# Nanobody design against pyocin activator PrtN

The target is the phage-related pyocin activator protein PrtN from Neisseriales.

Target sequence: MSRTAFLLMAQYEKPLIPLESAAADFLGISARLAKERAAAGTLPFPTMRLADSQKAPRLVHVDDLAKWIDETREDARKQWERSQV

Starting nanobody, numbered sequentially along the chain: QVQLQESGGGLVQAGGSLRLSCAASGRTDIISITGWFRQAPGKEREFVATIYYFNGITYYTDSVKGRFTISRDNAKNTVYLQMNSLKPDDTAVYYCAALIRYLRNASSASLYDYWGQGTQVTVSS

A model of the two together, with the target as the first chain:
């Protein structure tokens, strides 16, 4: 578990975050668009359901969310460093 | 279904600047990555720059770093390529492309789902 995943678990108090919450907190898109993108595979992290039902919530594991956050942070730092000529 | 329309190409002297625009229409809410590619006569289509929809992170091919800037407007339906310090070697047809899938490495033209028709950029000495 990465340091970011640990901090996400401290914030959410669970290892699996509802997609709607992750979308609102990190992507700034509606729940409707988040579900549509999840079905199409066009989100920057994987999602899952724990039951074979359309009623089951889509969830994001903190490790997968943390991976995307850490990759974004690394790329943002590189871009920022290039602008500090 | 996504449609892309490039504009802003033209003839410019070496050392000059141009700003290309890529207007997206249709299902633009499913785009994950927008890229610029270019193709000079007799050459394969070459990666120039990409911008990621969610986090705005950008990547550039080495030959344009420091001279070209890809950006997105507040409406997020138009992506720009600001081209400064232009060289004759930058002469090409420039294409805008949209990738629906989220991919960590999006520098290959074969990955992209939708393409514009291209705009000609000619840099004279």
């Amino acid at each position: 578990m990465s340091r970011t995943a640990f901090l996400l678990m401290a914030q959410y108090e669970k290892p699996l975050i509802p997609l709607e919450s992750a979308a609102a907190d990190f992507l700034g898109i509606s729940a409707r668009l988040a579900k549509e993108r999840a079905a199409a595979g066009t989100l920057p992290f994987p999602t899952m359901r724990l039951a074979d039902s359309q009623k089951a919530p889509r969830l994001v594991h903190v490790d997968d969310l943390a991976k995307w956050i850490d990759e974004t942070r690394e790329d943002a730092r590189k871009q920022w460093e290039r602008s500090q000529v | 279904q996504v449609q892309l329309q490039e504009s802003g190409g033209g003839l410019v002297q070496a050392g000059g600047s141009l700003r290309l625009s890529c207007a997206a229409s249709g299902r633009t809410d499913i785009i994950s990555i927008t890229g610029w590619f270019r193709q000079a006569p007799g050459k394969e289509r070459e990666f120039v720059a990409t911008i990621y929809y969610f986090n705005g992170i950008t990547y550039y091919t080495d030959s344009v770093k420091g001279r070209f800037t890809i950006s997105r407007d507040n409406a997020k339906n138009t992506v720009y390529l600001q081209m400064n310090s232009l060289k004759p070697d930058d002469t090409a047809v420039y294409y805008c492309a949209a990738l629906i899938r989220y991919l960590r490495n999006a520098s290959s033209a074969s990955l992209y789902d939708y393409w514009g028709q291209g705009t000609q950029v000619t840099v004279s000495s």

All structures and binding effects here are a model's predictions, presumably reasonable but never measured.

Round 1. The binder's Phe54, in CDR2, rests against target Leu27, Ile29, Arg37 and Pro44. What does changing phenylalanine 54 to arginine do to the computed strength of the complex? Prediction: It weakens it greatly. No reliable bound arrangement emerges. A positive charge probably suits neither the nonpolar patch nor the neighbouring Arg37.

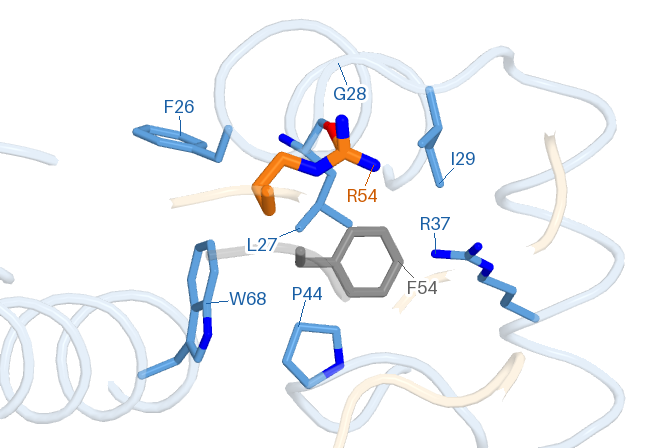
Phenylalanine 54 to arginine near target Leu27, Ile29, Arg37 and Pro44, with the old side chain gray, the new one orange and target residues blue. Here and below, any dashes link polar atoms that lie close in one sampled model; the text goes by what most predictions agree on, which may be fewer bonds.

Round 2. The binder's Ser107, in CDR3, has no consistent target contact. Is the serine 107 to isoleucine variant worth pursuing? Prediction: Yes, it binds better and becomes the incumbent. Ile107 makes no consistent contact either, but binder Ile57 now touches target Gln79, and binder Thr58 hydrogen-bonds to it. The effect is presumably indirect.

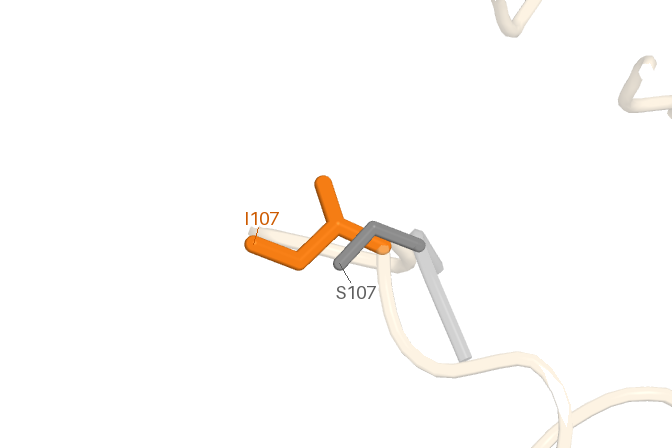
Serine 107 to isoleucine, with no target residue close enough to draw.

Round 3. The binder's Arg101, in CDR3, also lacks a lasting target contact. Does arginine 101 to glycine raise, lower or preserve predicted binding? Prediction: It lowers it sharply, leaving no trustworthy placement. Contacts do not explain this, though glycine may make the loop too flexible.

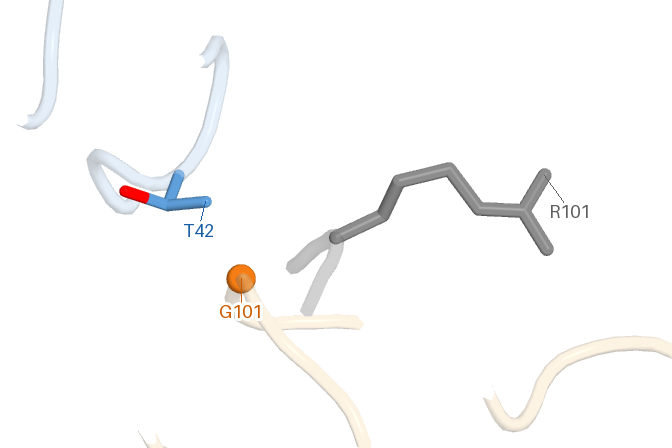
Arginine 101 to glycine, near target Thr42.

Round 4. The binder's Ser32, in CDR1, hydrogen-bonds to target Arg37 and the backbone of target Thr42. In the model, does serine 32 to histidine give a stronger binder, a weaker one or no change? Prediction: A far weaker binder, which cannot be docked with confidence. The ring is probably too bulky for a site that fits a small hydroxyl.

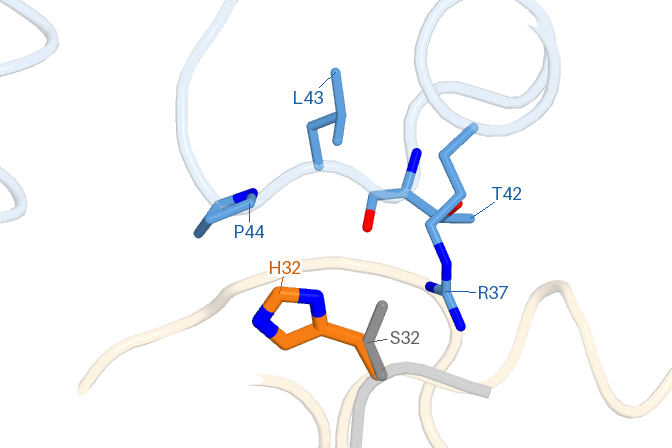
Serine 32 to histidine, near target Arg37, Thr42, Leu43 and Pro44.

Round 5. The binder's Asp29, in CDR1, touches target Leu33, sits near the like-charged Glu36 and bonds through its backbone to Arg37. Is aspartate 29 to asparagine expected to strengthen or weaken binding? Prediction: Neither, so the incumbent stays. Asn29 replaces the repulsion with a hydrogen bond to Glu36. However, hydrogen bonds from binder Ser32 to target Arg37 and binder Tyr102 to target Trp68 disappear, perhaps cancelling the gain.

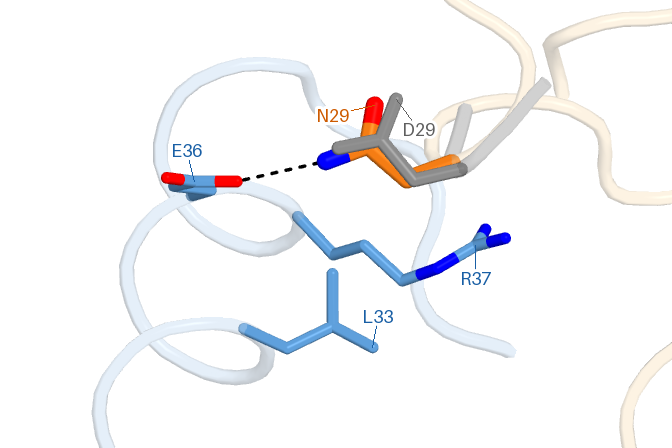
Aspartate 29 to asparagine, near target Leu33, Glu36 and Arg37.

Round 6. The binder's Phe54 lies against target Leu27, Ile29, Arg37 and Pro44. Could phenylalanine 54 to leucine boost modelled affinity? Prediction: No, it likely reduces it severely. The model finds no convincing complex, suggesting that this patch needs a broad ring as well as nonpolar character.

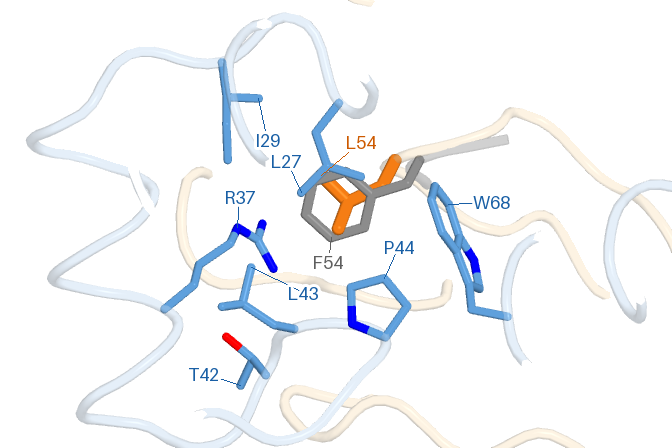
Phenylalanine 54 to leucine, near target Leu27, Ile29, Arg37 and Pro44.

Round 7. The binder's Ile31, in CDR1, makes a backbone hydrogen bond to target Arg37. Its Arg104, in CDR3, touches target Glu71 and forms a salt bridge with Asp75. What do isoleucine 31 to phenylalanine and arginine 104 to lysine together do to the complex's computed strength? Prediction: Nothing notable, and neither is kept. Phe31 retains the backbone bond, while Lys104 pairs with Glu71 instead. The swaps seem to preserve both roles, though their separate effects are unknown.

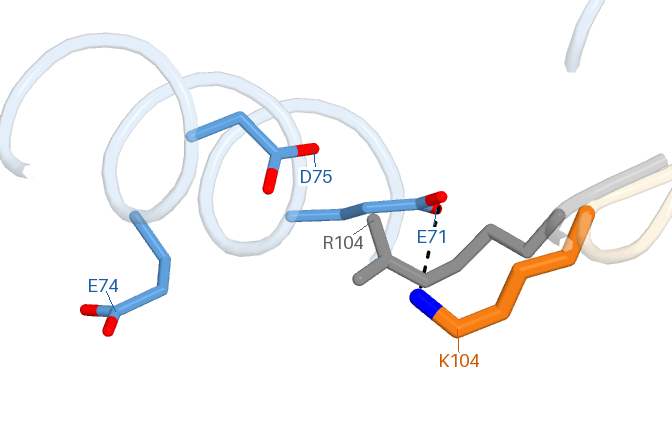
Arginine 104 to lysine, near target Glu71, Glu74 and Asp75.

Round 8. The binder's Ile100, in CDR3, leans on target Thr42. Is isoleucine 100 to leucine worth pursuing? Prediction: Yes, it binds better and is carried forward. Leu100 only grazes Thr42. Binder Tyr53 gains contact with target Arg37, while the hydrogen bonds from binder Ser32 to Arg37 and binder Tyr102 to target Trp68 drop out. These contacts do not explain the improvement.

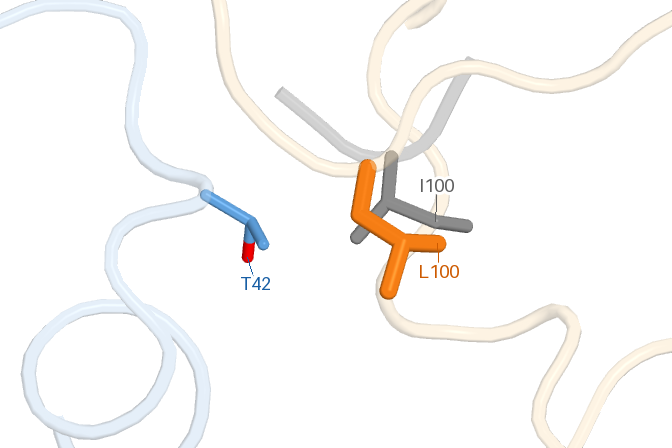
Isoleucine 100 to leucine, near target Thr42.

Round 9. The binder's Asn55, in CDR2, touches and hydrogen-bonds to target Thr72. Does asparagine 55 to leucine raise, lower or preserve predicted binding? Prediction: It lowers it greatly. Leu55 still touches Thr72, but its side chain cannot hydrogen-bond, which likely matters. Binder Ile57 also loses target Asp75, and binder Arg27 loses its salt bridge to target Glu36.

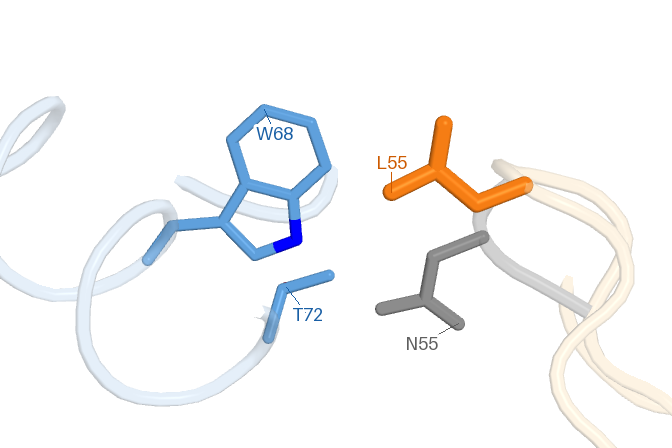
Asparagine 55 to leucine, near target Trp68 and Thr72.

Round 10. The incumbent's Asn55 has its hydrogen bond to target Thr72. Is asparagine 55 to arginine modelled as stronger, weaker or unchanged? Prediction: Much weaker. Arg55 meets Thr72 without bonding to it, and binder Ile57 again loses target Asp75. Arginine can donate hydrogen bonds, but is probably too long to make this one.

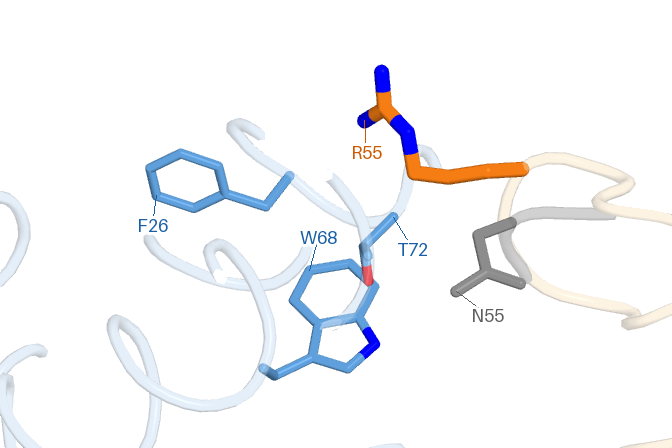
Asparagine 55 to arginine, near target Phe26, Trp68 and Thr72.

Round 11. The binder's Ile30, in CDR1, only brushes target Arg37 and Thr42. Is isoleucine 30 to serine expected to strengthen or weaken binding? Prediction: Neither, and the incumbent stands. Ser30 is just as marginal, and binder Ser32 regains its bond to Arg37. The isoleucine apparently contributes little.

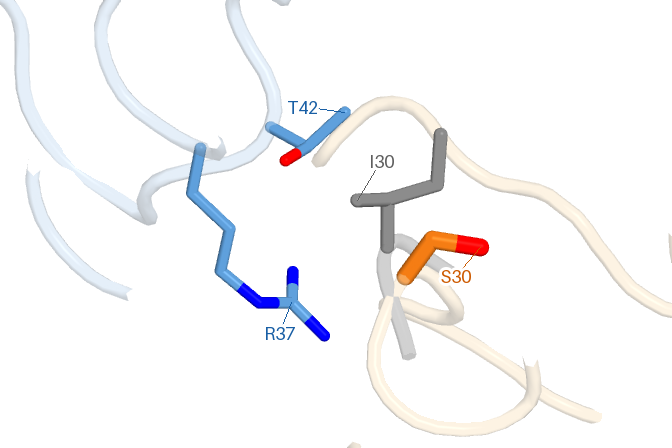
Isoleucine 30 to serine, near target Arg37 and Thr42.

Round 12. With Leu100 now in the binder, its Phe54 still covers target Leu27, Ile29, Arg37 and Pro44. Could phenylalanine 54 to leucine boost modelled affinity in this setting? Prediction: No, it likely reduces it. Leu54 reaches only Arg37 and Pro44, and binder Asn55 loses hold of target Thr72. The smaller side chain seems to underfill the patch and unsettle its neighbour.

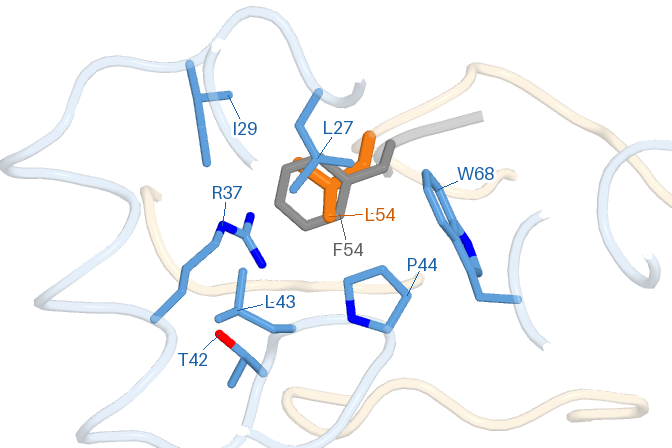
Phenylalanine 54 to leucine, near target Leu27, Ile29, Arg37 and Pro44.

Round 13. The binder's Ile31 engages target Arg37 through its backbone. What does isoleucine 31 to threonine do to the complex's computed strength? Prediction: Nothing notable, so it is not adopted. The bond persists, as it did with phenylalanine, suggesting that the side chain here matters little.

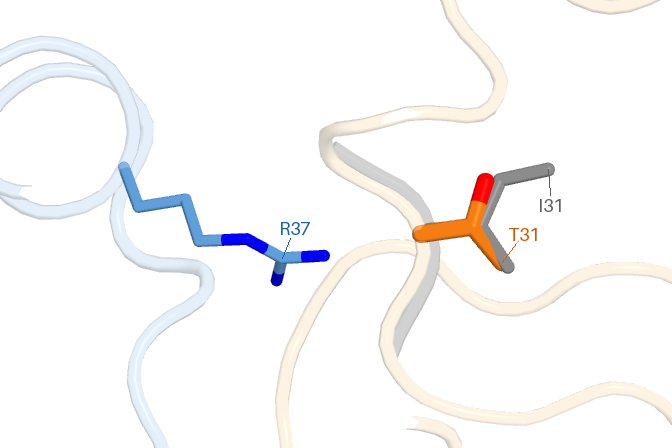
Isoleucine 31 to threonine, near target Arg37.

Round 14. The binder's Phe54 contacts target Leu27, Ile29, Arg37 and Pro44. Is phenylalanine 54 to tyrosine worth pursuing? Prediction: No, it binds worse. Tyr54 trades Ile29 for Leu43 and hydrogen-bonds to target Arg37 and the Thr42 backbone, but binder Asn55 loses its bond to target Thr72. Accommodating the hydroxyl may shift the loop at a cost the new bonds cannot repay.

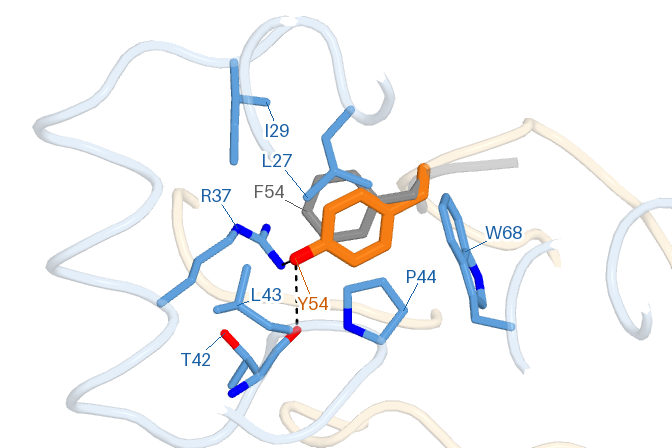
Phenylalanine 54 to tyrosine, near target Leu27, Arg37, Thr42, Leu43 and Pro44.

Round 15. The binder's Ile30 makes glancing contact with target Arg37 and Thr42. Does isoleucine 30 to leucine raise, lower or preserve predicted binding? Prediction: It raises it, giving a new incumbent. Leu30 settles against Arg37. Branching farther from the backbone may give it a reach that isoleucine and serine lack.

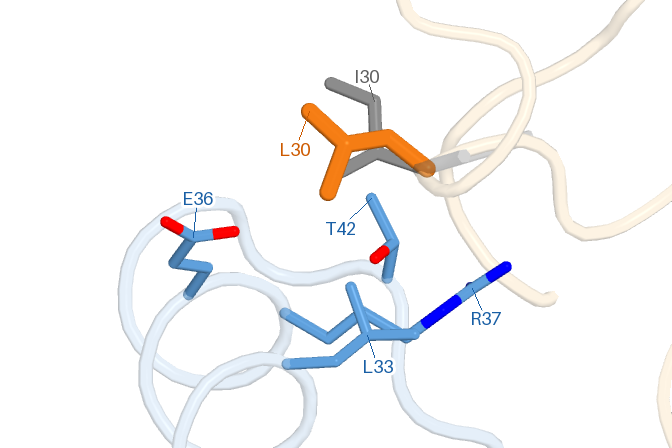
Isoleucine 30 to leucine, near target Leu33, Glu36, Arg37 and Thr42.

Round 16. The binder's Arg27, in CDR1, forms a salt bridge with target Glu36, while its Tyr52, in CDR2, has no regular target contact. Do arginine 27 to methionine and tyrosine 52 to asparagine together give a stronger, weaker or unchanged binder in the model? Prediction: Stronger, and both are kept. Neither new residue holds a target contact. Binder Leu30 now reaches Glu36, binder Asp29 no longer crowds that acid, and binder Ser32 bonds to target Arg37 again. CDR1 may sit better, but neither swap can be credited alone.

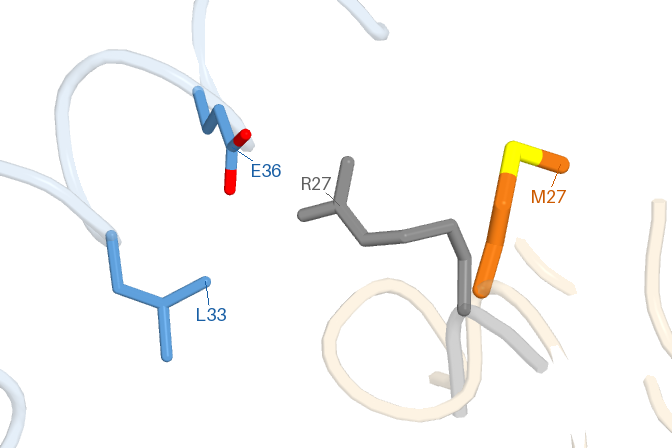
Arginine 27 to methionine, near target Leu33 and Glu36.

Round 17. The binder's Tyr102, in CDR3, lies against target Pro44 and Trp68 and hydrogen-bonds to the latter. Is tyrosine 102 to proline expected to strengthen or weaken binding? Prediction: It weakens it, and tyrosine stays. Pro102 touches target Thr42, Leu43 and Pro44, but seems too short to reach Trp68.

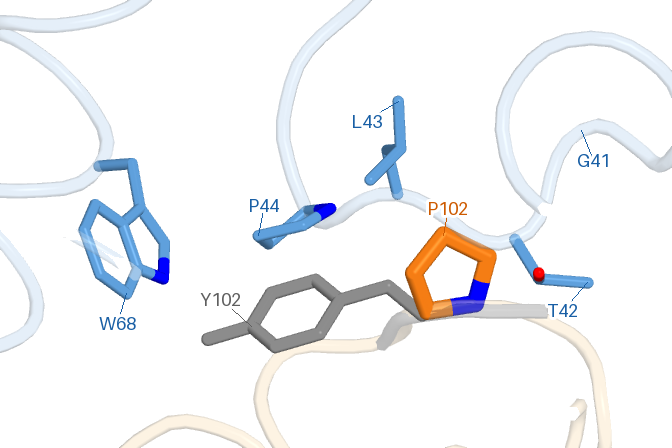
Tyrosine 102 to proline, near target Thr42, Leu43, Pro44 and Trp68.

Round 18. The binder's Asn55 remains hydrogen-bonded to target Thr72. Could asparagine 55 to tyrosine boost modelled affinity? Prediction: No, it likely reduces it sharply. Tyr55 touches target Thr72 and Ala76 without that bond, and binder Leu30 and Tyr102 lose their bonds to target Arg37 and Trp68, respectively. As with leucine and arginine, bulk apparently cannot replace a short, well-placed amide.

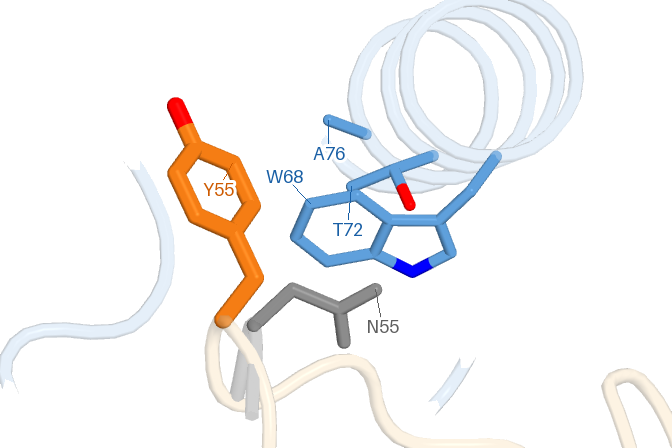
Asparagine 55 to tyrosine, near target Trp68, Thr72 and Ala76.

The best design is the incumbent from round 16, carrying Met27, Leu30, Asn52, Leu100 and Ile107. It is predicted to bind far better than the start, with a confidently modelled interface.

Final sequence: QVQLQESGGGLVQAGGSLRLSCAASGMTDLISITGWFRQAPGKEREFVATINYFNGITYYTDSVKGRFTISRDNAKNTVYLQMNSLKPDDTAVYYCAALLRYLRNAISASLYDYWGQGTQVTVSS

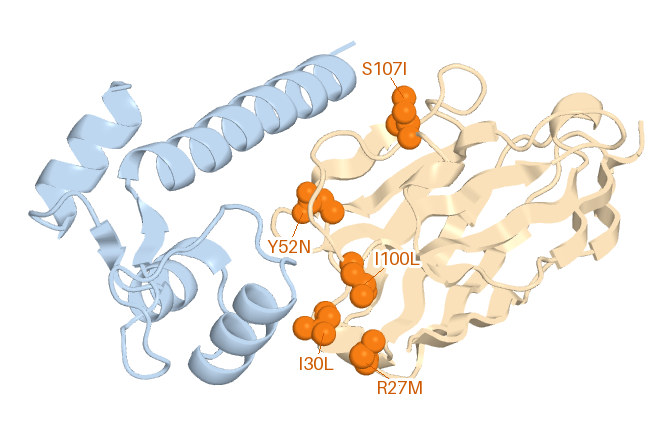
The final complex, with the target pale blue, the binder pale orange and side chains that differ from the start as orange spheres.

The predictions favor a binder that surrounds target Arg37 with backbone hydrogen bonds from positions 29 to 31, leucine at 30 and a small serine at 32. They favor phenylalanine at binder position 54 over target Leu27, Arg37 and Pro44, asparagine at 55 bonding to target Thr72, and tyrosine at 102 reaching target Trp68. In the final model, binder Arg104 pairs with the acidic target residues Glu71, Glu74 and Asp75, while binder Ile57 and Thr58 engage target Asp75, Ala76 and Gln79.

Binder position 31 appears tolerant, and the salt bridge from position 27 appears dispensable. Residues with little target contact still matter, as Leu100, Arg101 and Ile107 suggest. The predictions argue against bulk at 32 or 55, a charged, smaller or hydroxyl-bearing side chain at 54, glycine at 101 and proline at 102.